# Interface mutations in a minibinder against a cyanobacterial nucleotidyltransferase domain

## The starting design

The starting design was a 68-residue helical minibinder that rested its second and third helices, and the loop between them, against a polymerase beta nucleotidyltransferase domain-containing protein from Cyanophyceae. All structures and outcomes described here were predicted computationally, and none was measured in an experiment.

Target sequence: MQSYILGARAREKVQLAQLKQRQNQGLEIAKQAAKLLRQEFGATRVILFGSMLKPHIHKNSDIDLAVWNLPKSDYFQAVGKLQGLSEFEIDLIEPDKAPAYIIEAIAQGIEI

Starting binder sequence: SLEELIAELRAEVAELVAEFKETGDREEFIEAMYEVLYEYLDKGMDNPGDYKKMIRAFRALYDEFINQ

Predicted complex (target, then binder):
């Protein structure tokens, strides 16, 4: 009884540490993505929002980015380059075309 | 429903890809795909989760058909 309970608690602690490490990796990828959007595509502002800002993420948590002043002809090229940065799923969202419920979610984000 | 919209989106993307394969006009294809994306984002998405799922569905379709 006690030994497998202690083993379960140890496995949980390791899992939480791995998710935290993954979250830190995701935050670094988000910063790289924002730099790429500004430097290669002329974006003027990038906000990280959504699950990367939660206290704890899931293994499948994505990177949610809001971008301003991305030319529409470059949208798919930008998405492709962002997906090439890592294995994280990156959602690229354009606030000036977004409905109010998306704008509200972005408002809880951080500029990066 | 979101699944029904994604099925409709798949059909529209397939038509645009078929046209692109005939014409070879990449610029016109890109503009048409961008227009279709926002057409479907306007169709009844009412929360951030579904909005992001539609964006991802579109990206997956784009990658499936154009980058194969």
């Amino acid at each position: 009884m006690q030994s497998y309970i202690l083993g379960a608690r140890a496995r949980e602690k390791v899992q939480l540490a791995q998710l935290k490490q993954r979250q830190n990796q995701g935050l670094e990828i988000a910063k790289q993505a924002a730099k790429l959007l500004r430097q290669e595509f002329g974006a003027t502002r990038v906000i990280l929002f959504g699950s990367m800002l939660k206290p704890h993420i899931h293994k499948n948590s994505d990177i949610d980015l809001a971008v301003w002043n991305l030319p529409k002809s470059d949208y798919f090229q930008a998405v492709g380059k962002l997906q090439g940065l890592s294995e994280f799923e990156i959602d690229l969202i354009e606030p000036d075309k977004a409905p109010a419920y998306i704008i509200e979610a972005i408002a809880q984000g951080i500029e990066i | 429903s979101l699944e029904e919209l994604i099925a409709e989106l798949r059909a529209e993307v397939a038509e645009l890809v078929a046209e692109f394969k005939e014409t070879g006009d990449r610029e016109e294809f890109i503009e048409a795909m961008y227009e279709v994306l926002y057409e479907y984002l306007d169709k009844g998405m009412d929360n951030p989760g579904d909005y992001k799922k539609m964006i991802r569905a579109f990206r997956a379709l784009y990658d499936e058909f154009i980058n194969q």

Binder helix 2 lay against the target's Lys72, Tyr75 and Phe76 and hydrogen-bonded to its Glu94. The loop met target Tyr101. Helix 3 ran from the target's Pro99, Tyr101 and Ile102, across an acidic patch formed by Asp62, Asp64, Glu89 and Asp91, and back to Phe76.

Each candidate was made from, and compared with, the current lead, initially the starting design. Mutations always refer to the binder.

## Helix 3 and its neighbours

Candidate 1 combined R56Q and Y62K. Binder Arg56 had formed salt bridges with target Asp62 and Asp91, and binder Tyr62 had rested on target Phe76. It ranked far worse and could not be placed reliably. Losing the charge pairing, the aromatic contact or both may have been responsible.

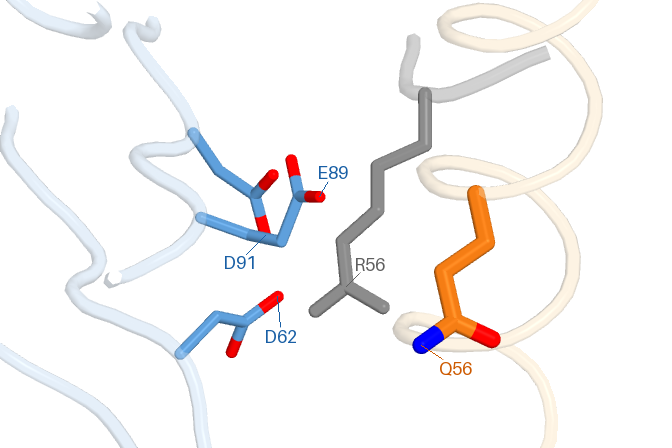
R56Q near target Asp62, Glu89 and Asp91, with the old side chain in gray, the new one in orange and target residues in blue. Dashes in these pictures mark polar contacts in a single prediction; the description keeps to bonds found in a majority of the models.

Candidate 2 carried only Y51M, replacing a ring that lay against target Pro99, Tyr101 and Ile102. The result ranked worse, with an uncertain binding mode. A flexible methionine probably covered this nonpolar patch less well than the broad tyrosine.

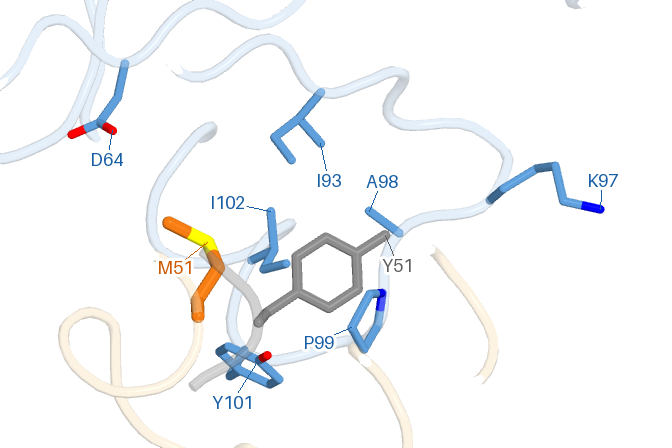
Y51M beside target Pro99, Tyr101 and Ile102.

Candidate 3 brought together I30H, P48T and Y51F. Binder Ile30 had grazed target Ser73 and Phe76, while Pro48 and Tyr51 had shared target Tyr101 and Ile102. This combination ranked worse. His30 reached target Phe76 and Phe51 met target Ile93 and Ile102, but Thr48 found no stable partner. Weaker coverage around target Tyr101 was a plausible cause.

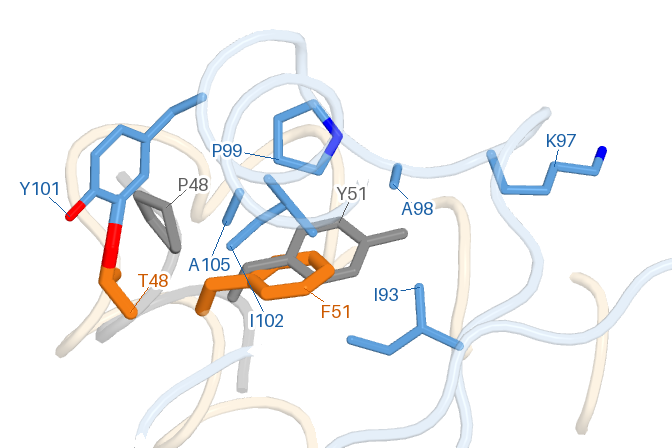
Y51F and P48T with target Ile93, Pro99, Tyr101 and Ile102.

In candidate 4, Y38G removed a side chain that hydrogen-bonded to target Glu94 and leaned on Lys97. The design ranked worse. Glycine kept neither contact, and its flexibility may also have destabilized helix 2.

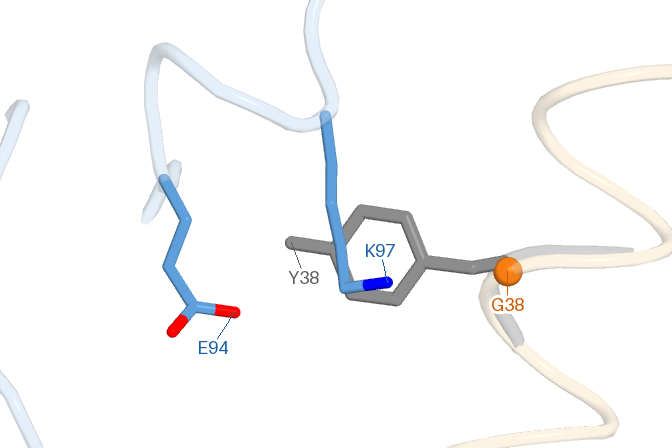
Y38G opposite target Glu94 and Lys97.

## The acidic patch and the aromatic surface

Candidate 5 contained L37F, R56Y and R59E. Binder Leu37 had touched target Tyr75, Arg56 had paired with target Asp62 and Asp91, and Arg59 had contacted target Val79 and Glu89. It ranked far worse, and no dependable complex emerged. Removing both arginines and pointing a glutamate at an acidic surface probably contributed.

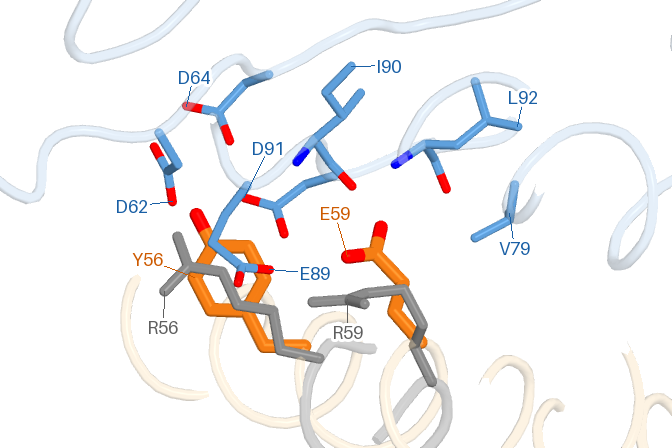
R56Y and R59E near target Asp62, Glu89 and Asp91, with the variant overlaid on the earlier pose.

Candidate 6 paired I30Y with F58L. Binder Ile30 had only brushed the target, whereas Phe58 sat against target Phe76. The pair ranked worse. Tyr30 reached target Ser73 and Gln77, and Leu58 still met Phe76, but binder Pro48 lost target Ile102. These contacts did not clearly explain the decline.

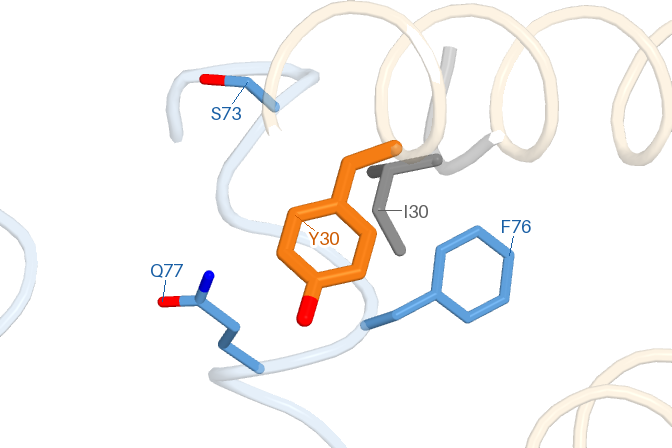
I30Y beside target Ser73, Phe76 and Gln77.

R59H alone defined candidate 7. The arginine had lain across target Val79 and formed a salt bridge with Glu89. With histidine the design ranked worse, and its placement was uncertain. Being shorter and mostly neutral, histidine was probably unable to supply the same reach and charge.

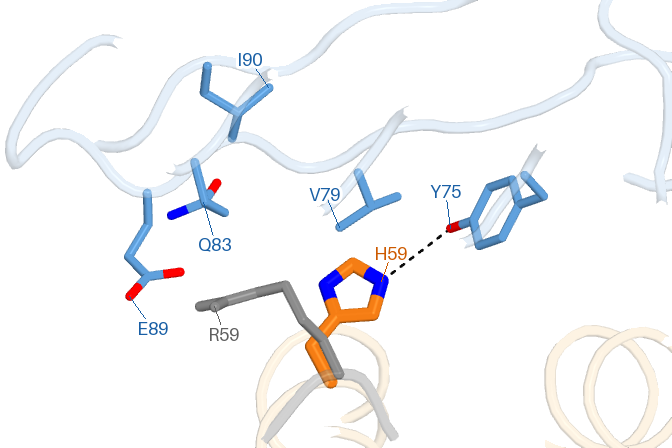
R59H near target Val79, Gln83 and Glu89.

Candidate 8 introduced L37F, Y38W and Y51Q, at positions that had contacted target Tyr75, Glu94 and Pro99, respectively. It ranked far worse and gave no trustworthy pose. Larger rings may have crowded helix 2, while glutamine put a polar group against a largely nonpolar patch.

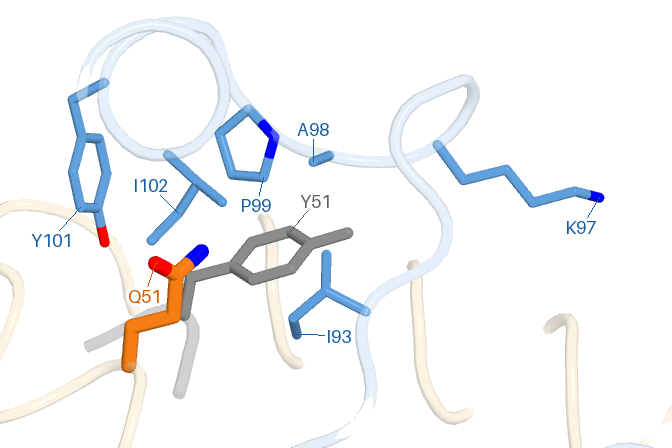
Y51Q with target Ile93, Pro99, Tyr101 and Ile102.

## The loop and its flanking helices

Candidate 9 joined Y51T and R56N, replacing the ring on target Pro99, Tyr101 and Ile102 and the charge facing target Asp62 and Asp91. The outcome was a far worse ranking, without a reliable docking arrangement. Both replacements were short and neutral, and probably fell short of those partners.

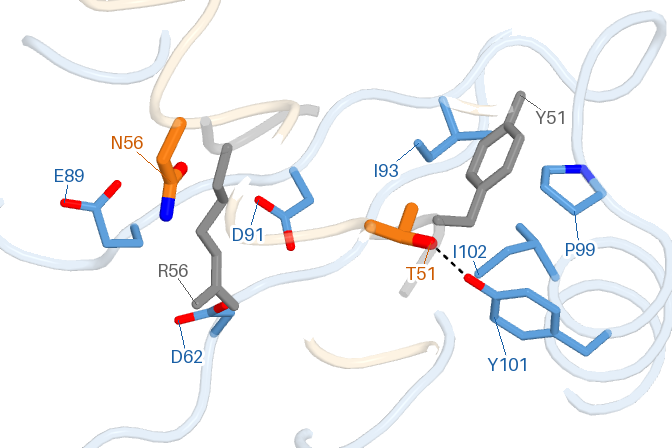
Y51T and R56N with target Asp62, Asp91, Pro99 and Ile102.

Candidate 10 carried M45K, in the loop, where the methionine's backbone had hydrogen-bonded to target Tyr101. It ranked better and became the current lead. Lys45 settled against target Pro99, binder Asn47 gained a backbone hydrogen bond to Tyr101, and binder Tyr51 bonded to the backbone of target Lys97. Binder Pro48 largely withdrew from the target. The lysine formed no salt bridge, so the benefit may have come from reseating the loop.

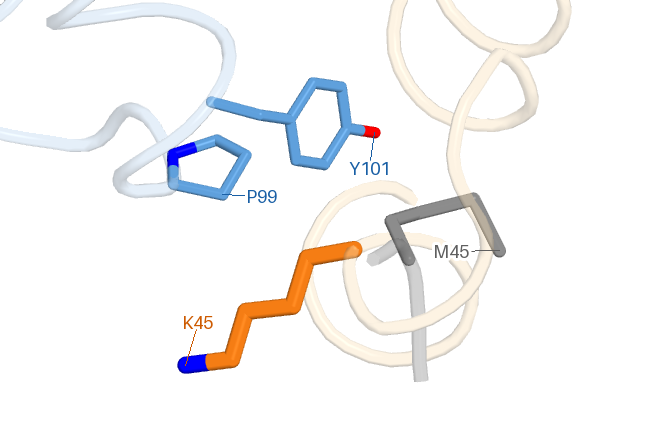
M45K beside target Pro99 and Tyr101.

Candidate 11 added Y38W, I55W and R56A to this lead. Binder Tyr38 had bonded to target Glu94, Ile55 had touched target Ile93, and Arg56 had paired with target Asp62 and Asp91. The set ranked far worse, leaving the binding mode unresolved. Added bulk and lost charge were both possible causes.

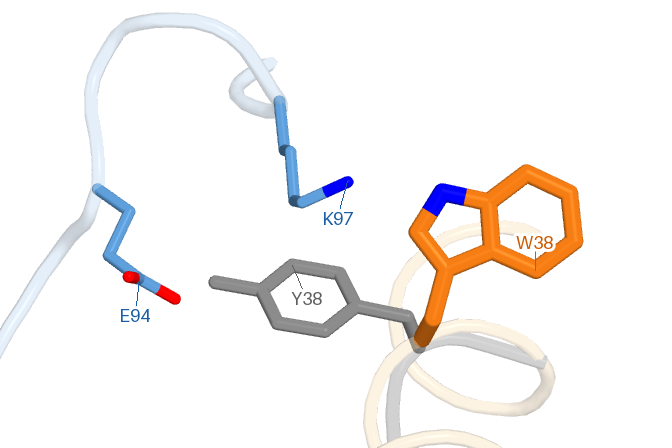
Y38W near target Glu94 and Lys97, with the variant overlaid on the earlier pose.

Candidate 12 combined Y51R and I55K. Binder Tyr51 had contacted the target from Lys97 to Pro99 and at Ile102, with Ile55 on target Ile93. It ranked far worse. Lys55 formed a salt bridge with target Asp91 and bonded to the Leu92 backbone, but Arg51 retained only Pro99. The new polar contacts apparently did not repay the lost nonpolar packing.

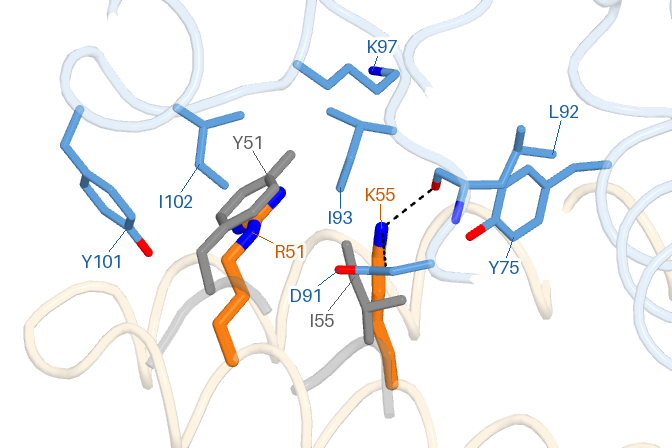
Y51R and I55K with target Asp91, Leu92, Ile93 and Ile102.

Candidate 13 comprised Y34K, N47Y and P48W. Binder Tyr34 had nestled among target Lys72, Tyr75, Phe76 and Lys97 while bonding to Glu94. Binder Asn47 had bonded through its backbone to target Tyr101, which Pro48 only skimmed. This candidate ranked far worse. Lys34 paired with target Glu94, but the pose shifted and neither Tyr47 nor Trp48 held a contact. Losing the well-surrounded ring or the loop's hydrogen bond may have unseated the binder.

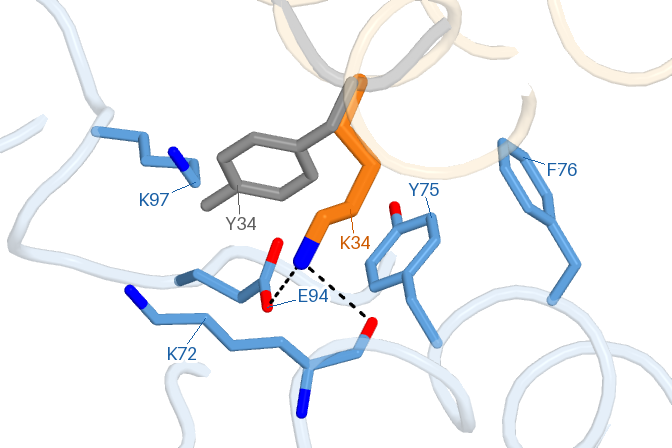
Y34K among target Lys72, Tyr75, Phe76 and Glu94, with the old binder overlaid on the new pose.

## Around target Tyr75, Phe76 and Tyr101

Candidate 14 carried L37Y, K45L and Y62R. Binder Leu37 had touched target Tyr75 and Phe76, Lys45 had met target Pro99, and Tyr62 had covered target Phe76 and Gly80. It ranked far worse and could not be positioned with confidence. Like the earlier candidates with a large ring at 37 or a charge at 62, it may have fitted the target's aromatic pair poorly.

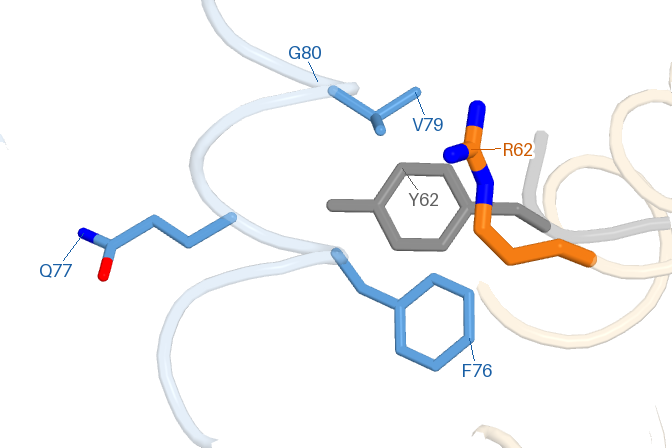
Y62R near target Phe76, Val79 and Gly80.

Candidate 15 paired Y38Q with Y62F. The hydrogen-bond partners of these tyrosines had been target Glu94 and the backbone of target Phe76, respectively. The ranking was worse. Gln38 still touched target Lys97 and Phe62 still touched Phe76, but both bonds were gone, suggesting that at least one hydroxyl mattered.

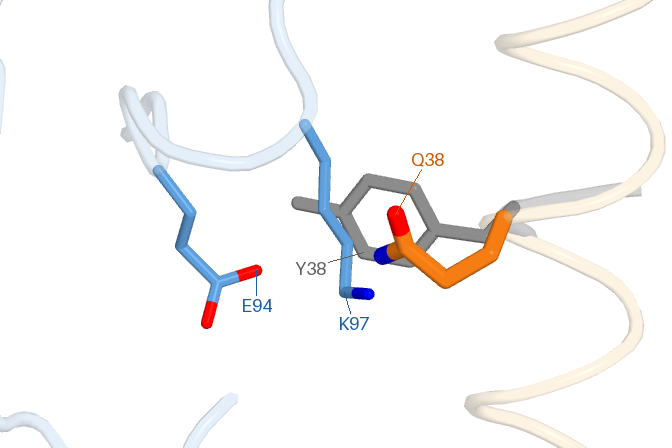
Y38Q opposite target Glu94 and Lys97.

Candidate 16 combined L37H and P48W. Binder Leu37 had rested on target Tyr75 and Phe76, and Pro48 had made only glancing contact with target Tyr101. It ranked better, and both mutations entered the current lead. His37 kept the leucine's partners and hydrogen-bonded to target Tyr75. Trp48 spread across target Phe49, Asp64, Ile93 and Ile102, with its backbone bonded to Tyr101. That broad packing probably helped, although its absence in candidate 13 suggested a dependence on the surrounding residues.

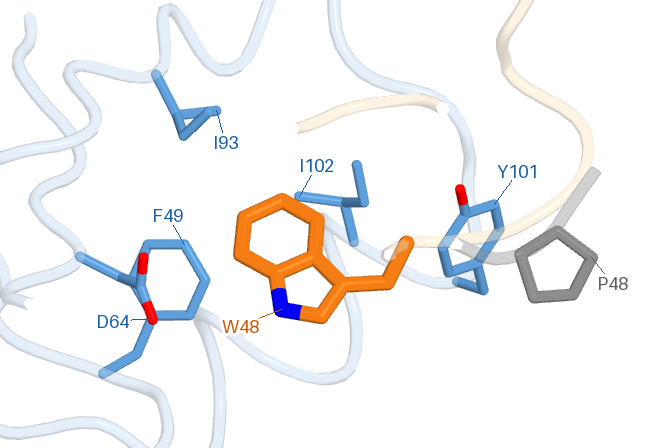
P48W among target Phe49, Asp64, Ile93, Tyr101 and Ile102, with the old binder overlaid on the new pose.

Candidate 17 introduced I30M, K45L and R59Q. Binder Ile30 had touched target Ser73, Lys45 had contacted target Pro99 and Tyr101, and Arg59 had engaged target Val79, Gln83 and Glu89. Together they ranked worse. Met30 added contact with target Phe76 and Gln59 bonded to its backbone, but Leu45 left Pro99 and the Glu89 salt bridge disappeared. Either loss could have outweighed the gains.

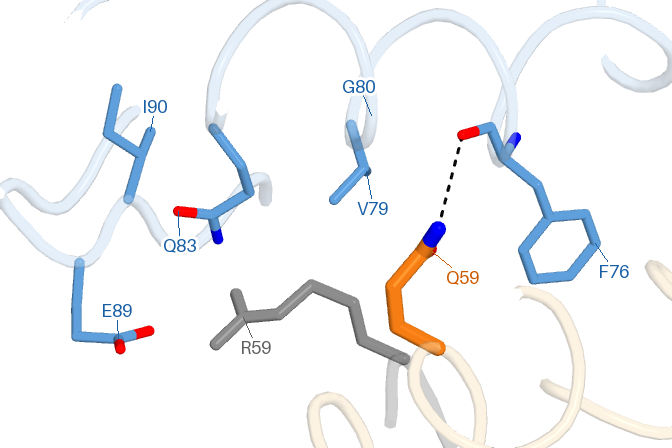
R59Q near target Phe76, Val79, Gln83 and Glu89.

Candidate 18 contained L9A, E31L and D46G. In the current lead, binder Leu9 and Glu31 had no persistent target contact, and Asp46 lightly touched target Tyr101. It ranked better, and all three mutations were carried forward. Leu31 lay against target Lys72 and Ser73, while Ala9 and Gly46 added no contacts and binder His37 lost its bond to target Tyr75. The new packing may have helped, as may removing negative charge near an acidic target surface, but no mutation was tested alone.

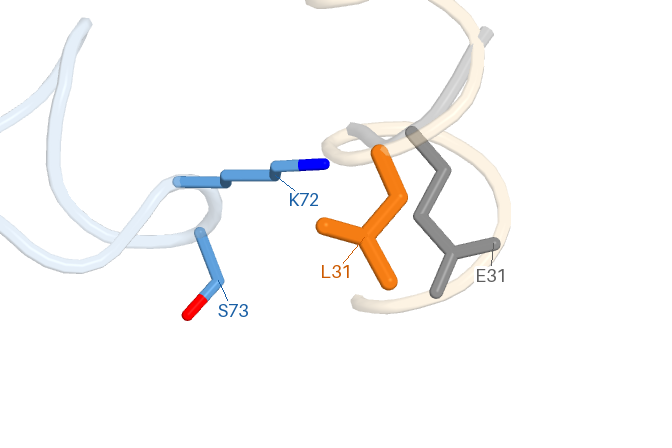
E31L beside target Lys72 and Ser73.

Candidate 19 carried H37L, restoring leucine where histidine had lain against target Tyr75 and Phe76. The reversion ranked worse, so His37 stayed. Leucine touched the same rings, but binder Lys45 lost target Pro99 and Tyr101. Since the histidine's hydrogen bond was already absent, its advantage may have lain in how it positioned helix 2 and the loop.

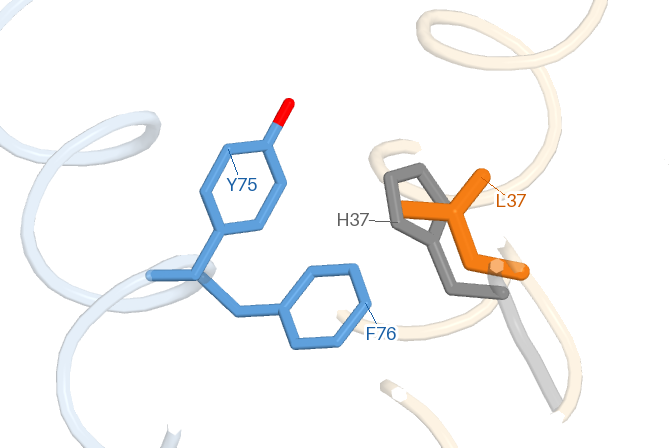
H37L against target Tyr75 and Phe76.

## The resulting interface

Candidate 18 was the best design overall, carrying L9A, E31L, L37H, M45K, D46G and P48W. It ranked far better than the starting design, and its interface was predicted with confidence.

Final binder sequence: SLEELIAEARAEVAELVAEFKETGDREEFILAMYEVHYEYLDKGKGNWGDYKKMIRAFRALYDEFINQ

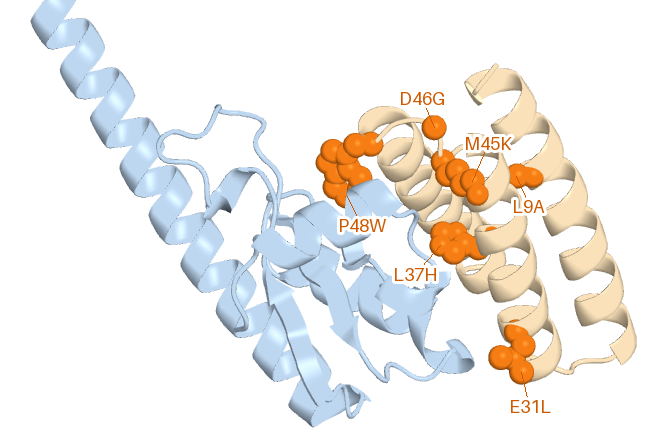
The final complex, with the target in pale blue, the binder in pale orange and side chains that differ from the start as orange spheres.

Around target Lys72, Tyr75 and Phe76, the predictions favored the binder's aromatic Tyr34, Phe58 and Tyr62, a compact histidine at 37 and, less certainly, leucine at 31. Target Glu94 was best served by hydrogen bonds from binder Tyr34 and Tyr38. Across target Ile93, Pro99 and Ile102, broad rings at binder positions 48 and 51 were favored, with Lys45 and the loop backbone meeting target Pro99 and Tyr101. The acidic patch suited long, positive side chains, supplied by binder Lys52, Arg56 and Arg59.

The predictions disfavored replacing either arginine with a neutral or acidic residue, giving up the tyrosines at 34, 38, 51 or 62, and placing phenylalanine or tyrosine at 37. Single mutations supported only the preferences at 37, 38, 45, 51 and 59, so the others remained more tentative. Candidates that traded interface rings for charged side chains ranked far worse even when new salt bridges formed.